Tuning a minibinder against a fasciclin domain-containing protein from Sphingomonadaceae

Target sequence: MRKLITALAASALALSACASDENTAGNEVAEQDGSLANAIGADSQFGRAMAAAGLDGILNGPAPYTLIVPSDEAFAAVPDGTLPDAGTEEGKEALGAILSNHILPGTILSDDIKKAANANGGSVSLPTLGEATLEANLDGDSMTLSAGGAAASVTEADSRYDEGVVHRVDAVLL

Starting binder: RYLSFEELVEKYGEEFKEMFEEMVEIYKKDEEAFNEKAQEMFGYALEKGDEELMEFYAELLDAFWKEVL

Folding the sequences together gives this model.
């Protein structure tokens, strides 16, 4: 809280009332905060992409969400030129469209997905904030998620936060 | 936050229950139609910037996946 005086004094608008006291390691104790926005981290590639597309604000509202979060390594594996450049309005809109396929309304746990998939022959289609649906396929104890053409394996499921859930995957859903 | 179905009906009223039942009937007929409707509803709320309506639809869909199957 305190160590934010320099930059956050200028943008201290968000520090209103500073519901917190005194200095802490790493400037912010984001990992100890139960919010979805803090869970993905502003310094992660997914977090940066969300901010660049202007989608990070919805995570601070009251609606519960499920986030499909590719690792930083997954982002590094995306071929150069494949992710839209948020420096243009067209690129920002295109990036937002891709990222919206990683956001589901509601807190959908892996057990919810597995139950629905098992009732549906081993796969289920879930609504996203984007134009694609999220297809989940079960293969034994493994779960593969896809939206559009790309598929990703779930590496860590059910990271629960105050207003939502994060499922981490090994590829960006392009 | 995982409110029970009864708690959600108390929070939002009979409209929540009526829409839940409608979504169940759509799903029984066609999974694609269910997803299309769900995305249309949430997209409308998002376009309007209506955070209360976004919350309503997100909790509706959350309840659907927890209660229907």
């Amino acid at each position: 809280m305190r160590k934010l005086i320099t930059a956050l004094a200028a943008s201290a608008l968000a520090l209103s009332a500073c519901a917190s006291d005194e200095n802490t390691a790493g400037n912010e104790v984001a990992e100890q905060d139960g919010s979805l926005a803090n869970a993905i981290g502003a310094d992660s590639q997914f977090g940066r992409a969300m901010a660049a597309a202007g989608l990070d604000g919805i995570l601070n509202g009251p609606a519960p969400y499920t986030l499909i979060v590719p690792s930083d390594e997954a982002f590094a594996a995306v071929p150069d030129g494949t992710l839209p450049d948020a420096g243009t309005e067209e690129g920002k809109e295109a990036l937002g469209a891709i990222l919206s396929n990683h956001i589901l309304p509601g807190t959908i746990l892996s057990d919810d997905i597995k139950k629905a998939a098992n009732a549906n022959g081993g796969s289920v289609s879930l609504p996203t904030l984007g134009e694609a649906t999220l297809e989940a396929n079960l293969d034994g104890d493994s779960m593969t998620l896809s939206a559009g053409g790309a598929a990703a394996s779930v590496t860590e499921a059910d990271s629960r936060y105050d207003e939502g859930v994060v499922h981490r995957v090994d590829a960006v859903l392009l | 936050r995982y409110l029970s179905f009864e708690e959600l009906v108390e929070k939002y009223g009979e409209e929540f229950k009526e829409m839940f039942e409608e979504m169940v009937e759509i799903y029984k007929k066609d999974e694609e139609a269910f997803n299309e409707k769900a995305q249309e509803m949430f997209g409308y709320a998002l376009e309007k910037g209506d955070e209360e309506l976004m919350e309503f639809y997100a909790e509706l869909l959350d309840a659907f996946w927890k209660e229907v199957l």

The site consists mostly of target loops, around P62 to P64, P105 to I108 and P127 to T133. Helices 3 and 4 of the binder lie across them. All structures here are predictions, and every change in binding is a computer model's judgment of those structures, not a measurement.

Each variant is built on and compared with the template, the best design so far. Residues belong to the binder unless marked as the target's.

1. Q: What does L46S/D62Y do? L46 in helix 3 grazes target I58, while D62 in helix 4 rests on target G106 and hydrogen-bonds to target T107.

A: It brings a large predicted loss, with no reliable placement of the binder. Tyrosine may be too bulky for aspartate's spot, though L46S could contribute.

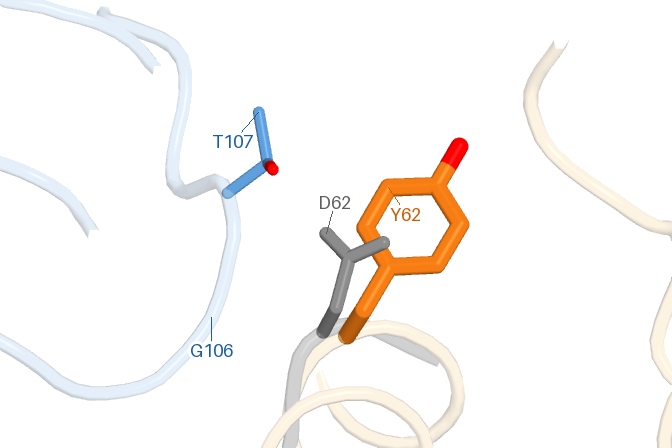
D62Y beside target G106 and T107, with the old side chain gray, the new one orange and target residues blue. In every panel, a dashed line is a polar contact in that particular model; the text goes by what most predictions agree on, which may be fewer bonds.

2. Q: What follows from R1K/Q39P/F42I/E51Y? R1 shares a backbone hydrogen bond with target D162, and E51 touches target P62. In helix 3, Q39 bonds to the backbone of target T128 and G130, and F42 lies against target Y65, P105 and L129.

A: Affinity is expected to fall sharply, and no dependable complex emerges. Proline cannot make glutamine's hydrogen bonds and probably distorts the helix, but its effect is not isolated.

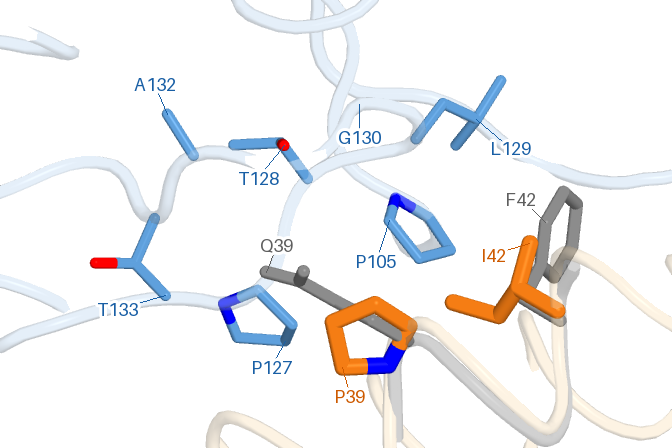
Q39P and F42I, overlaid on the template's pose, near target P105 and P127 to G130.

3. Q: L61 in helix 4 contacts target P105. How does L61T fare?

A: The predicted loss is large. T61 still meets target P105, but A58 loses that proline, E51 leaves target P62, and Q39 and W65 adjust their contacts. These changes do not clearly explain the result.

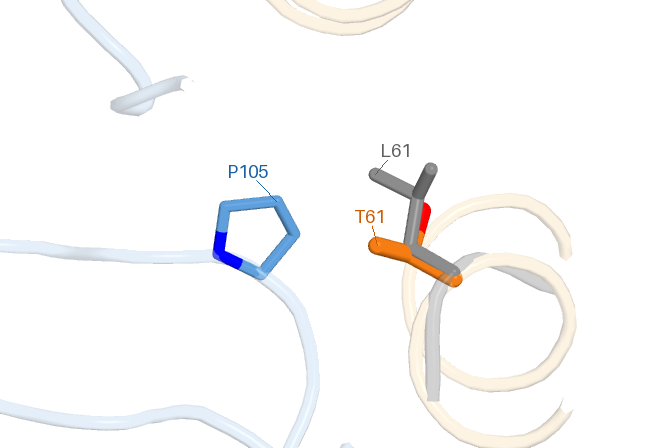
L61T at target P105, with the old binder overlaid on the new pose.

4. Q: L46 only brushes target I58. What happens with L46F?

A: It is expected to reduce affinity. F46 reaches target L55 and I58, but the binder moves, breaking hydrogen bonds from E31 to target N120 and S125 and from Q39 to target T128. Accommodating the ring may cost more than it returns.

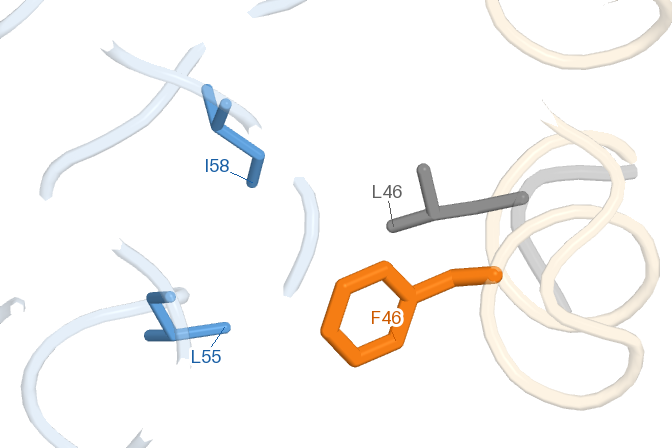
L46F beside target L55 and I58.

5. Q: What about R1Q/M19Q/A38V/E59F? R1 bonds to target D162, M19 in helix 2 has no lasting target contact, A38 touches target P127, and E59 touches target P64.

A: This is a predicted gain, and the variant becomes the template. Q1, V38 and F59 keep those partners, and Q19 stays off the interface. The binder shifts, bringing M54 onto target I58 and A58 onto target Y65. Valine and phenylalanine plausibly suit the nonpolar proline rings, though no single mutation can take the credit.

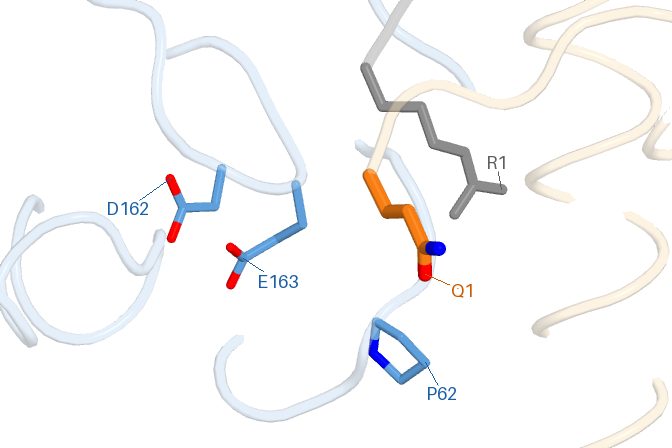
R1Q near target P62, D162 and E163.

6. Q: How does N35E/L46V/F59T/L61V compare? N35 in helix 3 hydrogen-bonds to target S125 and touches target P127 and T133. L46, F59 and L61 meet target L129, P64 and P105, respectively.

A: A large predicted loss results. In a shifted pose, E35 lacks the serine bond, V46 has no stable contact and T59 only skims target P64, while V61 keeps its partner. The missing bond and reduced nonpolar coverage may both matter.

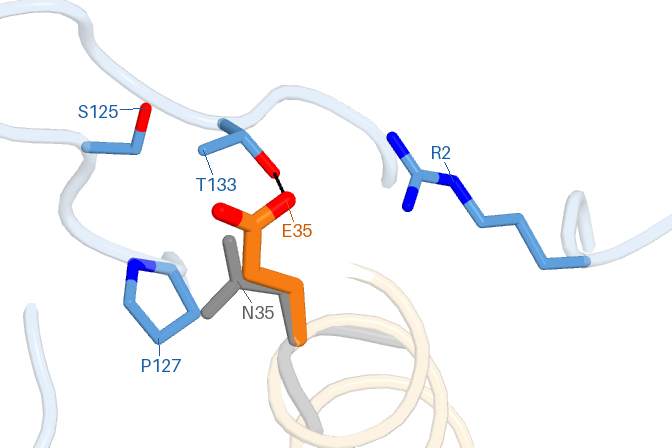
N35E near target S125, P127 and T133, with the old binder overlaid on the new pose.

7. Q: N35 bonds to target S125, V38 touches target P127, F42 covers target P105 and L129, and the terminal L69 meets target D112. What does N35A/V38T/F42D/L69I do?

A: It is expected to reduce affinity greatly. A35 disengages, T38 hardly reaches target P127, D42 keeps only target L129, and I69 moves to target A116. A charge on the nonpolar patch under F42 is one likely cost.

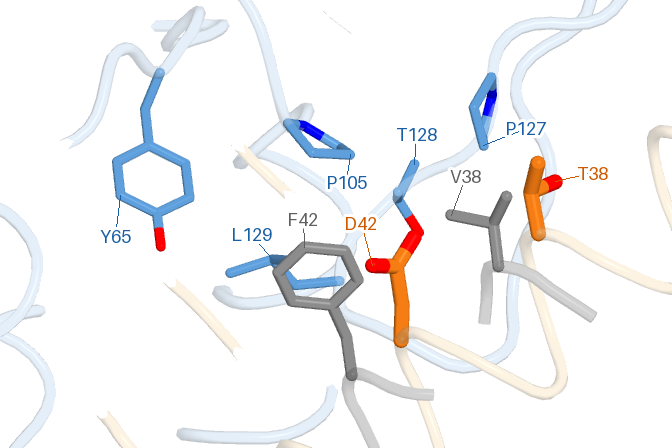
F42D and V38T among target Y65, P105, P127 and L129.

8. Q: What comes of N35K/L69M, given that N35 bonds to target S125 and L69 touches target D112?

A: The model predicts a large loss. M69 keeps its partner, but K35 merely grazes target P127. The binder shifts, V38 leaves that proline, and D62 loses a hydrogen bond to target T107. Lysine may be too long to replace asparagine here.

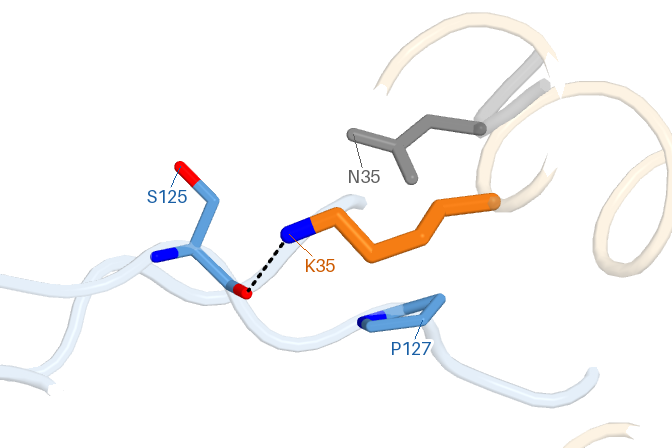
N35K near target S125 and P127, with the old binder overlaid on the new pose.

9. Q: What is the effect of V38N/F42L/M54R/L69A? V38 contacts target P127, F42 target P105 and L129, M54 in helix 4 target I58, and L69 target D112.

A: There is a predicted loss. All four positions keep their partners and R54 adds target L129, but the pose changes and N35 slips off target P127 and T133. The more polar N38 and R54 may suit their nonpolar neighbours less well.

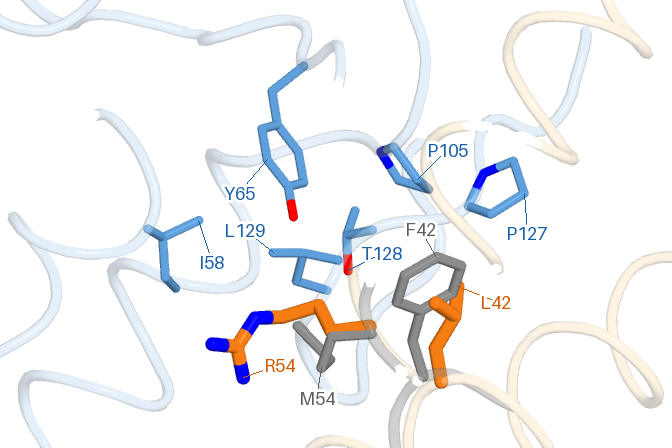
F42L and M54R near target I58, P105 and L129, with the old binder overlaid on the new pose.

10. Q: In helix 4, A58 sits against target P64 and Y65, while D62 touches target P64 and G106 and bonds to the backbone and side chain of target T107. How does A58H/D62M fare?

A: Predicted affinity drops steeply, and the binder cannot be placed with confidence. Histidine may crowd the loop, and methionine cannot replace aspartate's hydrogen bonds; either could be responsible.

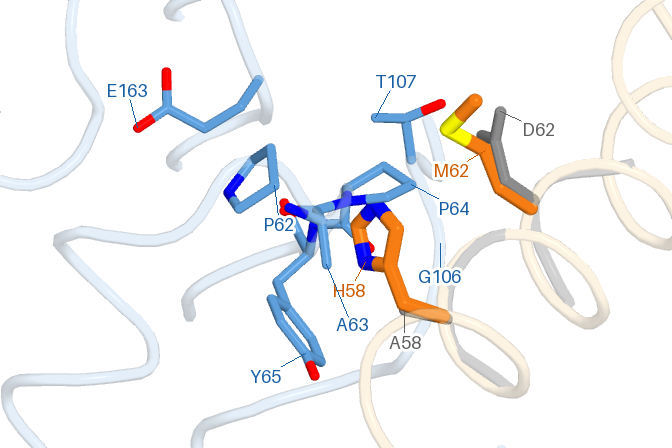
A58H and D62M, overlaid on the template's pose, near target P64, Y65, G106 and T107.

11. Q: E55 in helix 4 touches target A63, and D62 bonds to target T107. What does E55Q/D62E do?

A: It gives a large predicted loss and leaves the binding geometry uncertain. Glutamate keeps the charge at position 62, so side-chain length may be critical there, although E55Q also removes a charge.

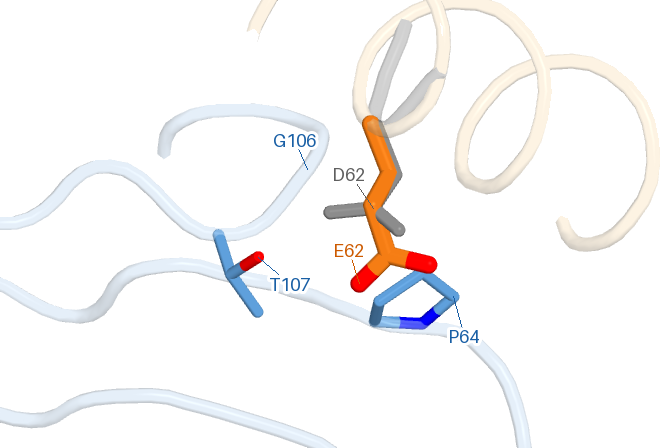
D62E, overlaid on the template's pose, beside target P64, G106 and T107.

12. Q: L61 contacts target P105 in the current template. How does L61T fare?

A: It is expected to enhance affinity and is carried forward. T61 stays on target P105, and Q39 regains its bond to the backbone of target T128. The same mutation gives a large predicted loss in variant 3, so its effect appears to depend on the mutations inherited from variant 5, perhaps through their altered pose.

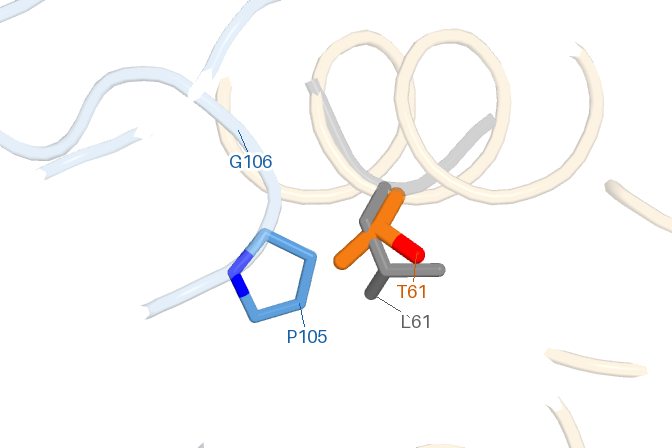
L61T beside target P105 and G106.

13. Q: Neither G43 in helix 3 nor F64 in helix 4 consistently touches the target. What follows from G43K/F64V?

A: A predicted gain makes this the new template. K43 forms a salt bridge with target E131, N35 picks up target L126, and V64 stays out of contact. The charge pair is a likely contributor, and replacing glycine may steady the helix, but F64V is not tested separately.

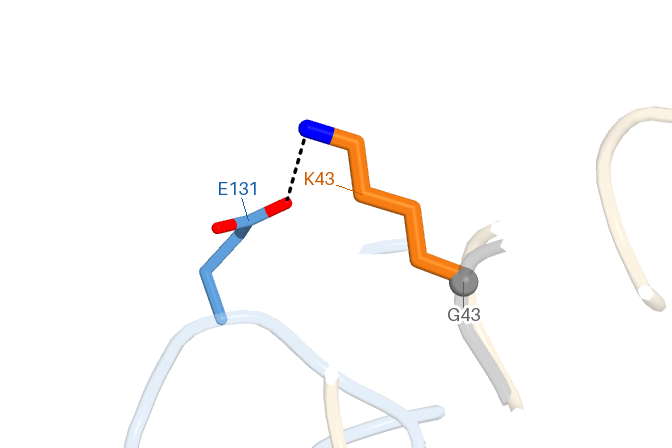
G43K beside target E131.

14. Q: What about A58V/L69R? A58 touches target Y65, while L69 touches target D112 and bonds through its backbone to target K115.

A: The pair is expected to reduce affinity. V58 adds target A63, P64 and P105, yet R69 lacks the bond to target K115, M54 leaves target I58, and Q39 loses target T128. Extra bulk at position 58 may disturb the fit elsewhere.

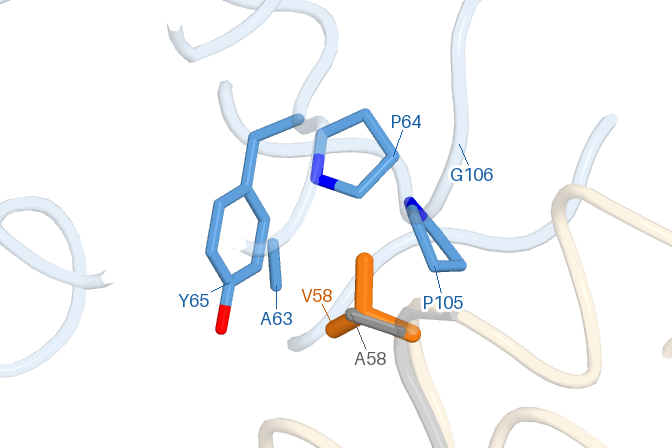
A58V among target A63, P64, Y65 and P105.

15. Q: How does V38A/F42I/A58S/L69V compare? V38 meets target P127, F42 target P105 and L129, A58 target Y65, and L69 target D112 and K115.

A: The outcome is a large predicted loss. A38 and I42 keep their partners, S58 switches to target P64, and V69 adds target A116. The binder shifts, and Q39 and W65 lose their bonds to target T128 and P105, respectively. Smaller side chains at 38 and 42 may seat helix 3 less snugly.

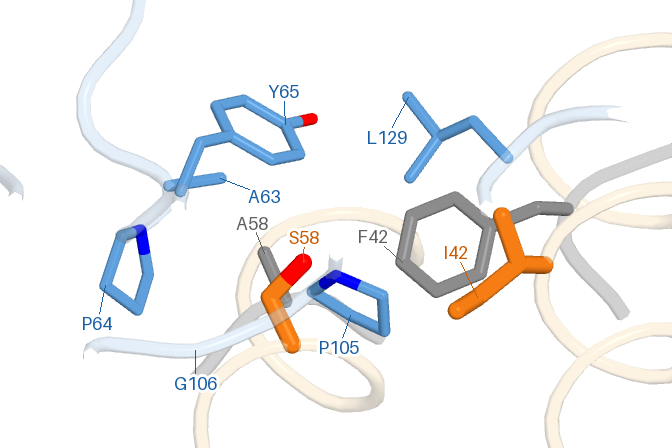
A58S and F42I near target P64, Y65, P105 and L129.

The best design is variant 13, which carries R1Q/M19Q/A38V/G43K/E59F/L61T/F64V. It shows a large predicted gain over the start, with a confidently modelled interface.

Final binder: QYLSFEELVEKYGEEFKEQFEEMVEIYKKDEEAFNEKVQEMFKYALEKGDEELMEFYAFLTDAVWKEVL

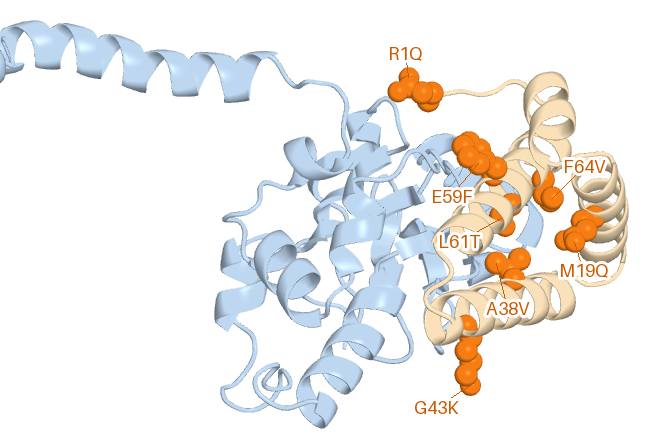
The final complex, with the target pale blue, the binder pale orange and side chains that differ from the start as orange spheres.

On helix 3, the predictions favor nonpolar side chains flanked by polar ones. V38 covers target P127, and aromatic F42 covers target P105 and L129. The amides N35 and Q39 bond to the target backbone at S125 and around G130, and positive K43 pairs with target E131.

On helix 4, they favor hydrophobic M54 and F59 at target I58 and P64, small A58 at target Y65, the short acid D62 at target T107, and aromatic W65 across target G106, I108 and P127. Just beyond, L69 meets target D112 and K115. T61 is favored only with the mutations of variant 5 in place.

The predictions argue against a ring at 46, proline at 39, larger residues at 58, and replacing N35, F42, D62 or L69. Apart from L46F, these cautions rest on combined mutations, so each position's share is uncertain. New local contacts often come with a predicted loss when existing hydrogen bonds are given up.